Student: We have a target and a 63-residue minibinder.
The target, a PUA domain protein from Halobacteria: MQVKSRHHLRTDEIDTLTAEIEHTTGVALDADAYELVELDGVSYNVVLADDNLDIVRFDDEPFLTVQGANRYNPTRSVVTVDAGAISFVSNGADVMRPGIVDAETAIDAGDFVLIVEETHNKVLAIGRALVDGDELIGDSGKVVESIHHVGDDLYSFSV
The starting binder: GKINFYFRINKKKLTEEETIKQLKEDLKKVKELIEKYLKEGKKVFLVIYADPKEIWLILTVRD
Where do they meet?

Tutor: Three binder strands cover a site where the target's F88, A93, M96 and P98 offer nonpolar surface and its D82, D94, D139 and K142 supply charges. Any residue numbered above 63 here is the target's, and the others are the binder's. All structures and outcomes are predictions, with no measured affinities behind them. Each variant is compared with the reference, the best design so far.

Student: What happens with Y6N, Y49E and D51N?

Tutor: Predicted affinity decreases sharply, and no reliable pose emerges. Y6 hydrogen-bonds to target D82 and lies against G84, A85 and F88, Y49 covers M96 and K142, and D51 pairs with K142. Removing both rings and a salt bridge plausibly costs too much.

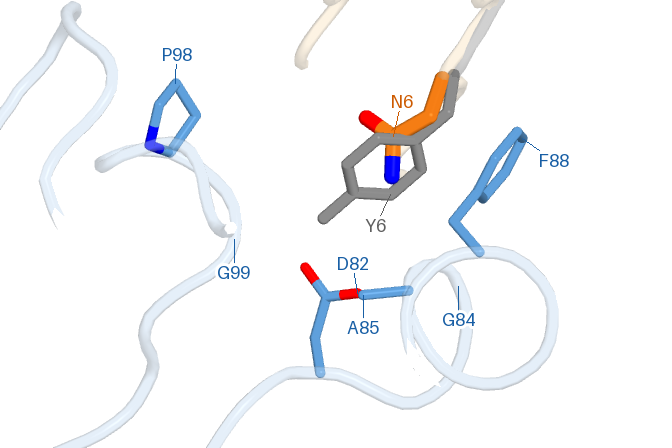
Y6N laid onto the reference pose near D82, G84 and F88, with the old side chain gray, the new one orange and target residues blue. Dashes in these pictures mark polar contacts in a single prediction; some don't hold up in repeat predictions, and the text doesn't count them.

Student: And K2R, R8W and W56M?

Tutor: Predicted affinity increases, making this the reference. K2 only grazed target P98, whereas R2 hydrogen-bonds to its backbone. W8 keeps the arginine's contacts with F88 and A93 and adds N91 and G92, while M56 retains only M96. The broad ring at 8 may suit this uncharged patch, though no substitution is tested alone.

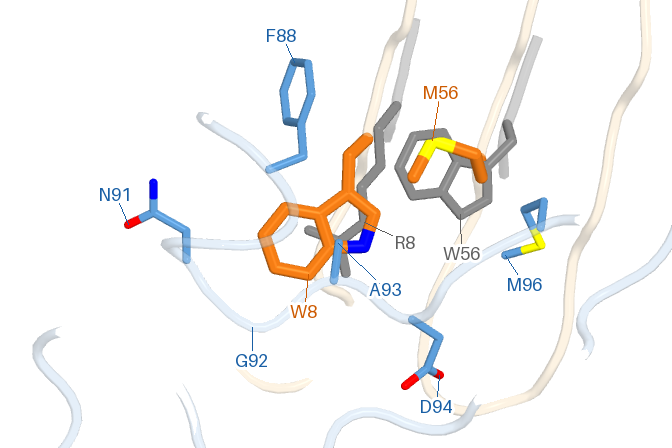
R8W and W56M with target F88, N91, G92, A93 and M96.

Student: How about D51E with M56F?

Tutor: There is a large decrease in predicted affinity. F56 adds contact with target A93, and E51 still pairs with K142. However, the longer acid comes near D94, and E54 stops resting against that residue. Charge repulsion may contribute.

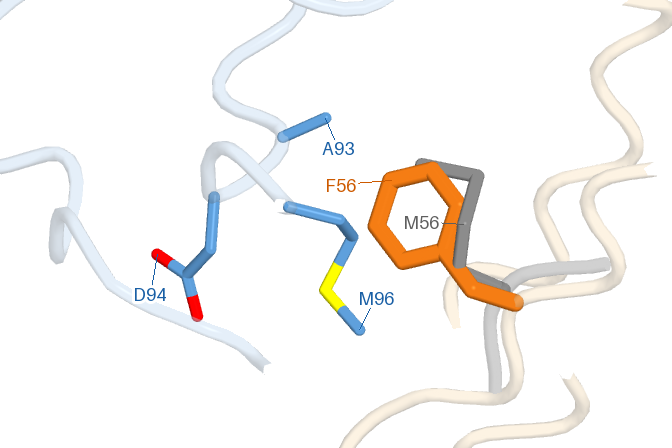
M56F beside target A93, D94 and M96.

Student: What do D51S, E54M and M56V do?

Tutor: Predicted affinity is about unchanged, so the reference stays. The pose shifts and both salt bridges to target K142 disappear. M54 finds N91 and A93, V56 trades M96 for F88, and W8 leaves G92 and A93 while gaining S87. The new contacts may offset the losses.

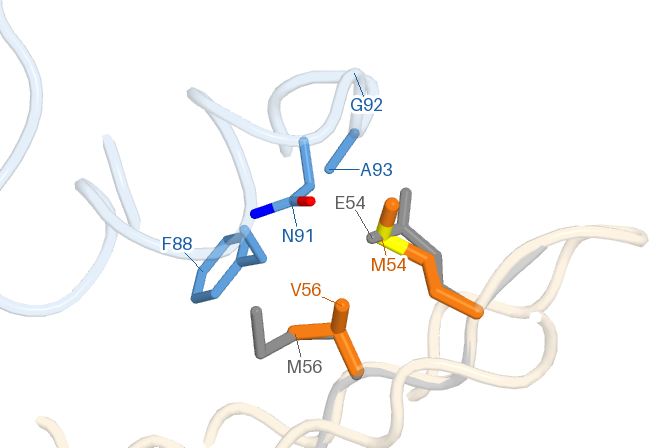
E54M and M56V near target F88, N91 and A93, with the old binder laid onto the new pose.

Student: What about Y6F, K43D and T60R?

Tutor: Predicted affinity increases, and all three carry forward into the new reference. F6 gives up the hydrogen bond to target D82 but keeps its ring against G84 and F88 and reaches G99. Unlike the threonine, R60 engages the target, touching P98 and pairing with D139. Position 43 stays out of contact. Meanwhile, R2 leaves the P98 backbone for salt bridges with D82 and E118, so better charge matching is a plausible explanation.

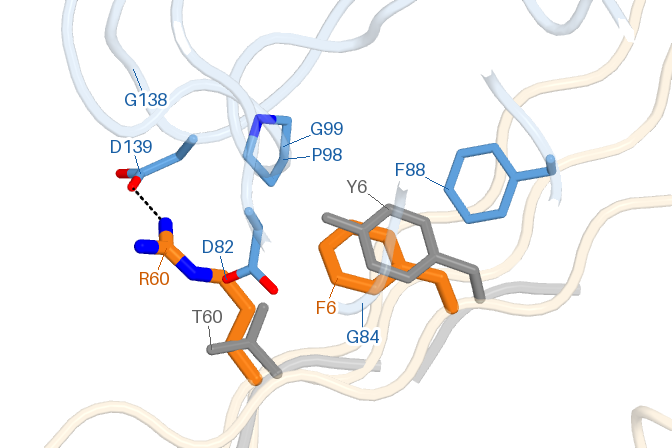
Y6F and T60R with target D82, G84, F88, P98 and D139.

Student: Suppose we make N4R, D51E and R60Q?

Tutor: Predicted affinity decreases steeply. R4 hydrogen-bonds to the backbone of target P98 instead of to D82, and Q60 replaces the D139 salt bridge with a backbone hydrogen bond. E51 keeps the aspartate's partners, but W8 and K53 both lose G92. Weaker anchoring in several places may add up.

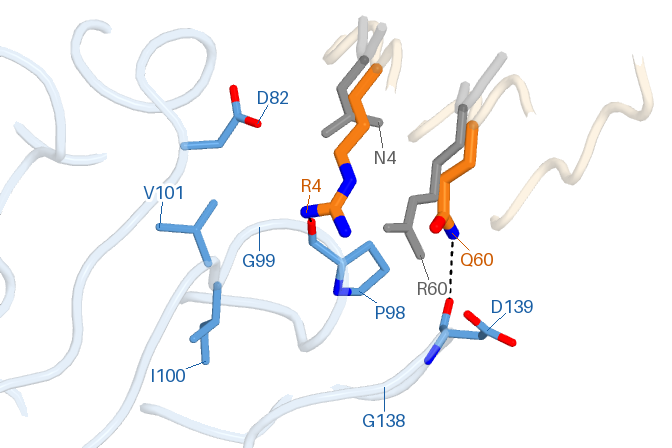
N4R and R60Q near target D82, P98 and D139.

Student: And W8M, Y49E and I58Y?

Tutor: A large decrease in predicted affinity follows, with no dependable pose. The ring covering target F88 through A93 goes, an acid replaces the ring against M96, and a bulkier residue replaces I58 on M96 and P98. Any of these could disturb the nonpolar fit.

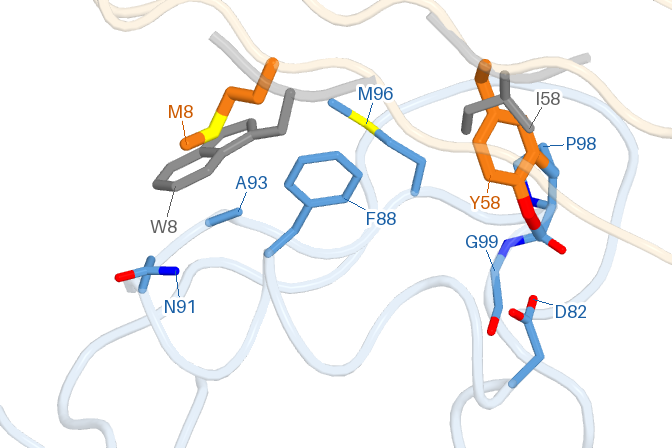
W8M and I58Y with target F88, A93, M96 and P98.

Student: Consider R2K, F6Y and E54Q.

Tutor: These look conservative, yet predicted affinity decreases greatly. Y6 regains its hydrogen bond to target D82, but K2 holds neither of the arginine's salt bridges. Q54 hydrogen-bonds to D94 and loses the pairing with K142. The lost charge pairs seem likelier causes than the added hydroxyl.

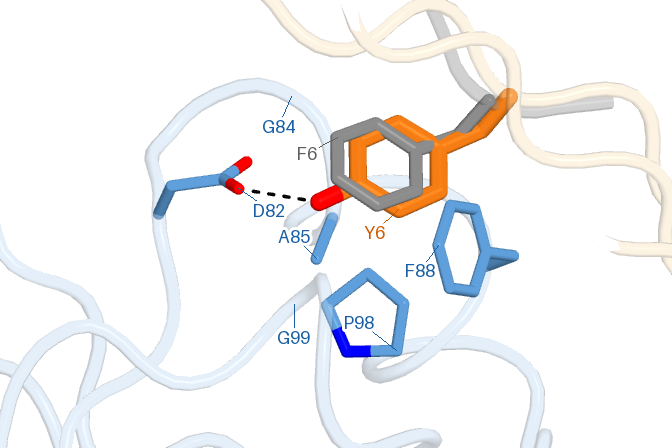
F6Y beside target D82, G84, A85 and F88.

Student: What comes of N4S, E54K and R60A?

Tutor: Predicted affinity decreases heavily, and the placement is uncertain. N4, which hydrogen-bonds to target D82, is shortened, and alanine cannot replace R60's salt bridge to D139. K54 would put a positive charge where E54 pairs with K142, probably turning attraction into repulsion.

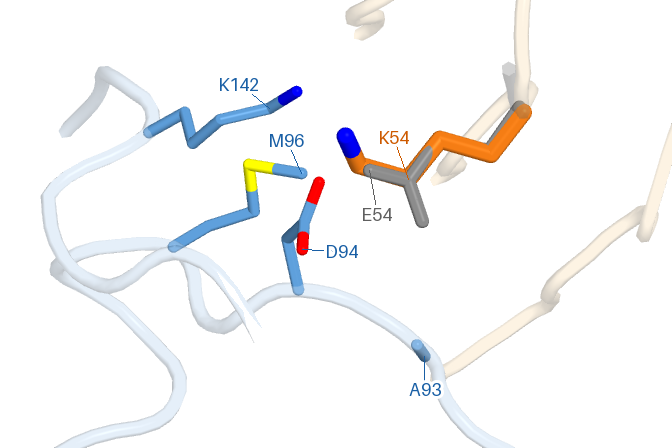
E54K laid onto the reference pose near target D94 and K142.

Student: How do F6M, Y49W and R60H fare?

Tutor: They bring a major decrease in predicted affinity, without a trustworthy pose. Methionine lacks the flat face F6 presents to target G84 and F88, tryptophan may crowd M96 and K142, and histidine, shorter and mostly neutral, is an unlikely partner for D139.

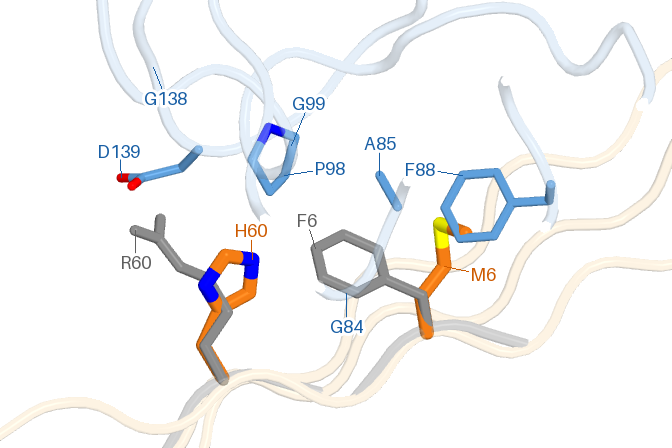
F6M and R60H laid onto the reference pose near target G84, F88 and D139.

Student: And F6V, Y49E and E54K?

Tutor: Predicted affinity decreases sharply, leaving the pose unresolved. The rings against target F88 and M96 both go, and K54 would face K142. An acid at 49 might seem a match for that lysine, but every variant carrying it so far fares badly, always alongside other substitutions.

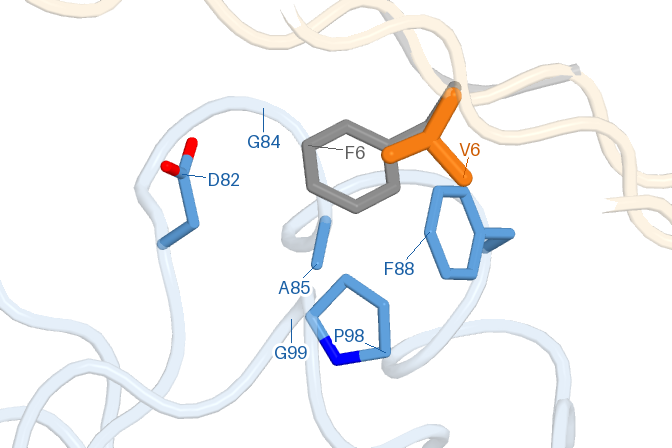
F6V laid onto the reference pose beside target D82, G84 and F88.

Student: What about F6L, N10W and R62A?

Tutor: The decrease in predicted affinity is large, and no convincing complex forms. N10 and R62 only brush target N91 and D139, so suspicion falls on losing the F6 ring, though the bulky W10 could also interfere.

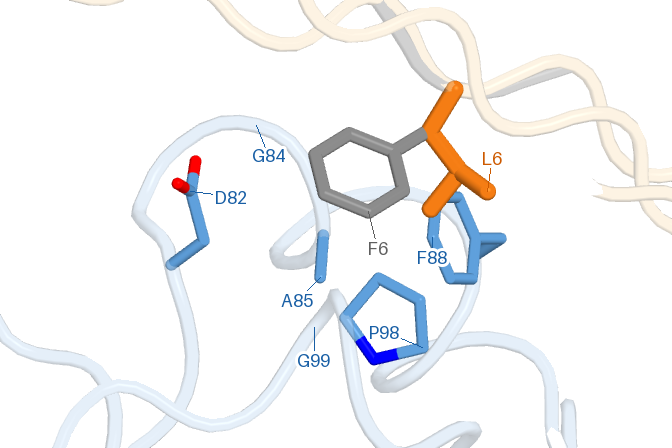
F6L laid onto the reference pose near target G84, F88 and G99.

Student: Take F6A, K53Q and R60Q.

Tutor: Predicted affinity decreases drastically, with no clear binding position. Alanine would leave the surface around target G84 and F88 uncovered. The glutamines remain polar, but cannot form the salt bridges that K53 makes with D94 and R60 with D139.

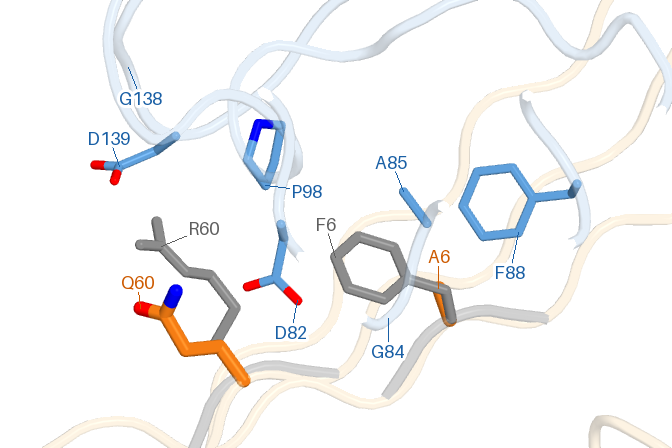
F6A and R60Q laid onto the reference pose near target G84, F88 and D139.

Student: What happens with Y49R and K53Y?

Tutor: We see a steep decrease in predicted affinity and an unreliable pose. R49 would put a positive charge beside target K142. Tyrosine removes the lysine that pairs with D94 and hydrogen-bonds to the G92 backbone. Both plausibly spoil the local charge pattern.

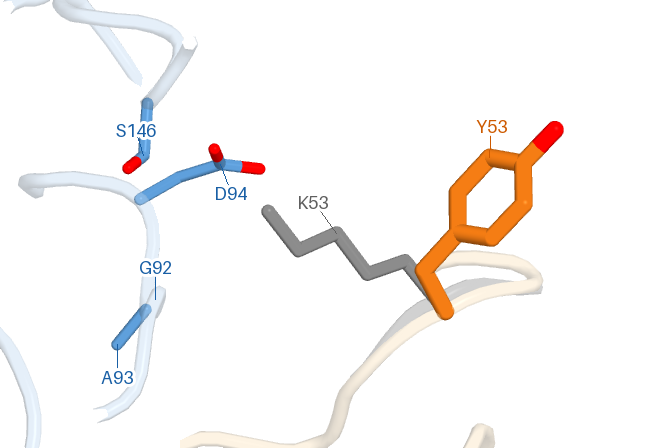
K53Y laid onto the reference pose near target G92 and D94.

Student: And R2E, K53L and E54N?

Tutor: Predicted affinity decreases greatly, and the binder cannot be placed with confidence. E2 would face target D82 and E118 with the same charge, while L53 and N54 cannot form the salt bridges to D94 and K142. The loss is probably electrostatic.

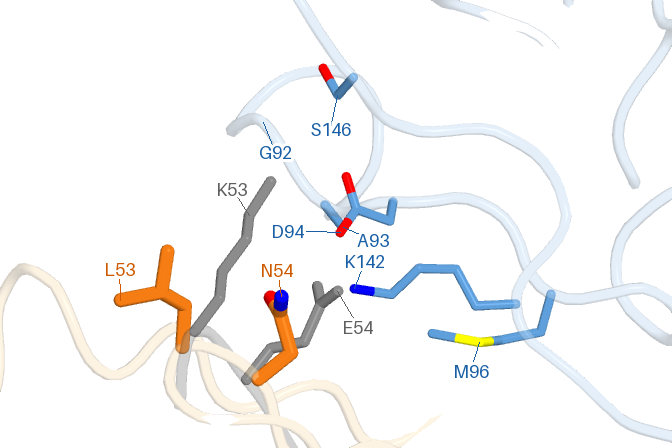
E54N and K53L laid onto the reference pose near target G92, D94 and K142.

Student: How about E54K, M56E and R62Y?

Tutor: Predicted affinity shows a large decrease, and the pose is doubtful. Besides reversing the charge facing target K142, this puts an acid where M56 touches F88 and M96, and burying a charge is generally costly. R62 has little contact to lose.

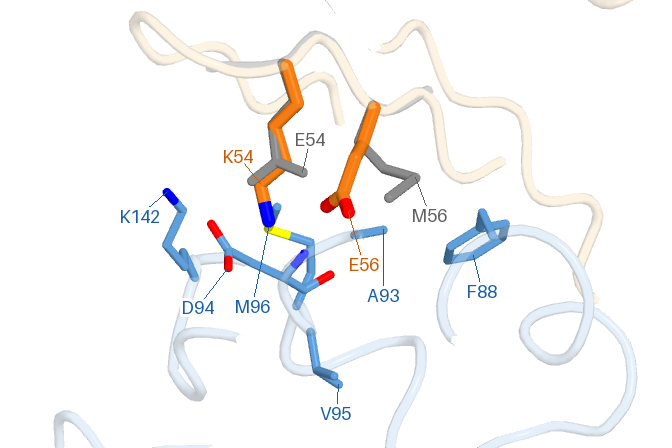
E54K and M56E laid onto the reference pose near target F88, M96 and K142.

Student: What do N4S, I58M and R60V give?

Tutor: Predicted affinity decreases, though less severely. S4 preserves the hydrogen bond to target D82, and M58 keeps P98 while exchanging M96 for D82 and G99. V60 has no lasting contact, and R2 loses E118. The missing salt bridges may outweigh the new packing.

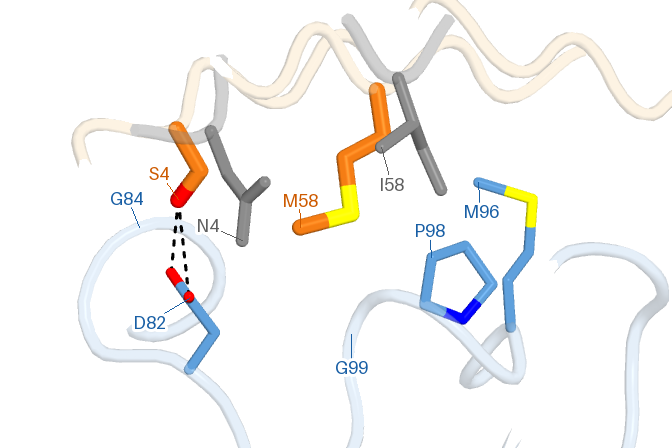
I58M and N4S with target D82, M96, P98 and G99.

Student: And F6L, I58V and R60N?

Tutor: Predicted affinity decreases sharply, and no settled pose appears. The ring against target F88 goes, valine offers M96 and P98 less surface than isoleucine, and asparagine has no charge for D139. These losses may compound.

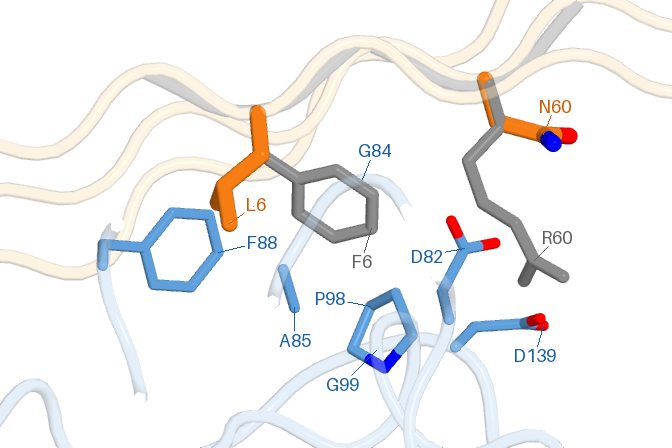
F6L and R60N laid onto the reference pose near target F88, P98 and D139.

Student: What about M56W with V61I?

Tutor: Predicted affinity increases, and this becomes the reference. W56 keeps the methionine's contacts with target F88 and M96, adds A93 and hydrogen-bonds to the D94 backbone. Position 61 makes no steady contact either way, so the tryptophan is the likelier contributor, though it isn't isolated. Its earlier removal may have been outweighed by the accompanying substitutions.

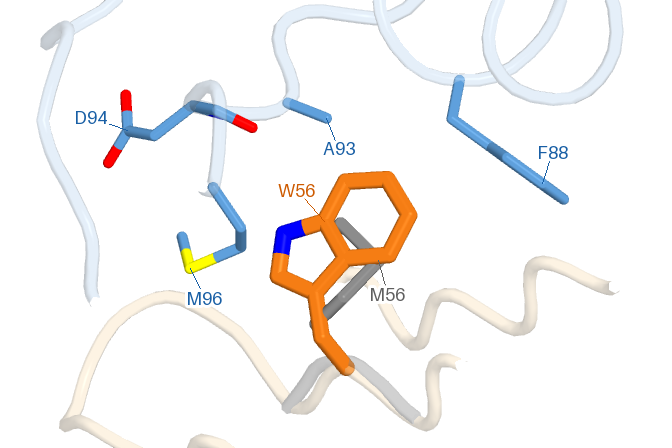
M56W with target F88, A93, D94 and M96.

Student: Which design is best overall?

Tutor: That last variant, which differs from the start by K2R, Y6F, R8W, K43D, T60R and V61I. Its modelled interface is confident, and predicted affinity increases greatly over the starting binder.
Its sequence: GRINFFFWINKKKLTEEETIKQLKEDLKKVKELIEKYLKEGKDVFLVIYADPKEIWLILRIRD

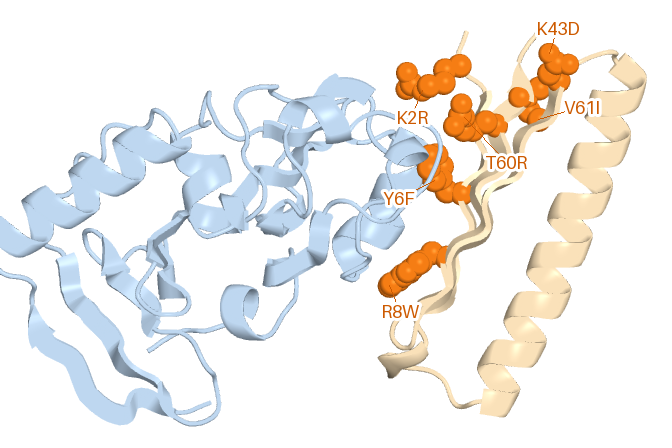
The final complex, with the target pale blue, the binder pale orange and side chains that differ from the start as orange spheres.

Student: So what does this target want from a binder?

Tutor: The predictions favor an aromatic and nonpolar center: F6 against target G84 and F88, W8 over F88 through A93, Y49 and W56 on M96, and I58 on M96 and P98. Around it they favor matched charges, with R2 facing D82 and E118, K53 facing D94, R60 facing D139, and D51 and E54 facing K142. A small polar residue at 4 supplies a hydrogen bond to D82.

They disfavor nonaromatic residues at 6, replacing Y49, lengthening D51 to glutamate, an acid at 2 or 56, lysine at 54, and removing the positive charge at 53 or 60. The acids at 51 and 54 appear dispensable in one shifted pose, though without a gain. Because the substitutions always come in groups, each single-position preference remains an inference.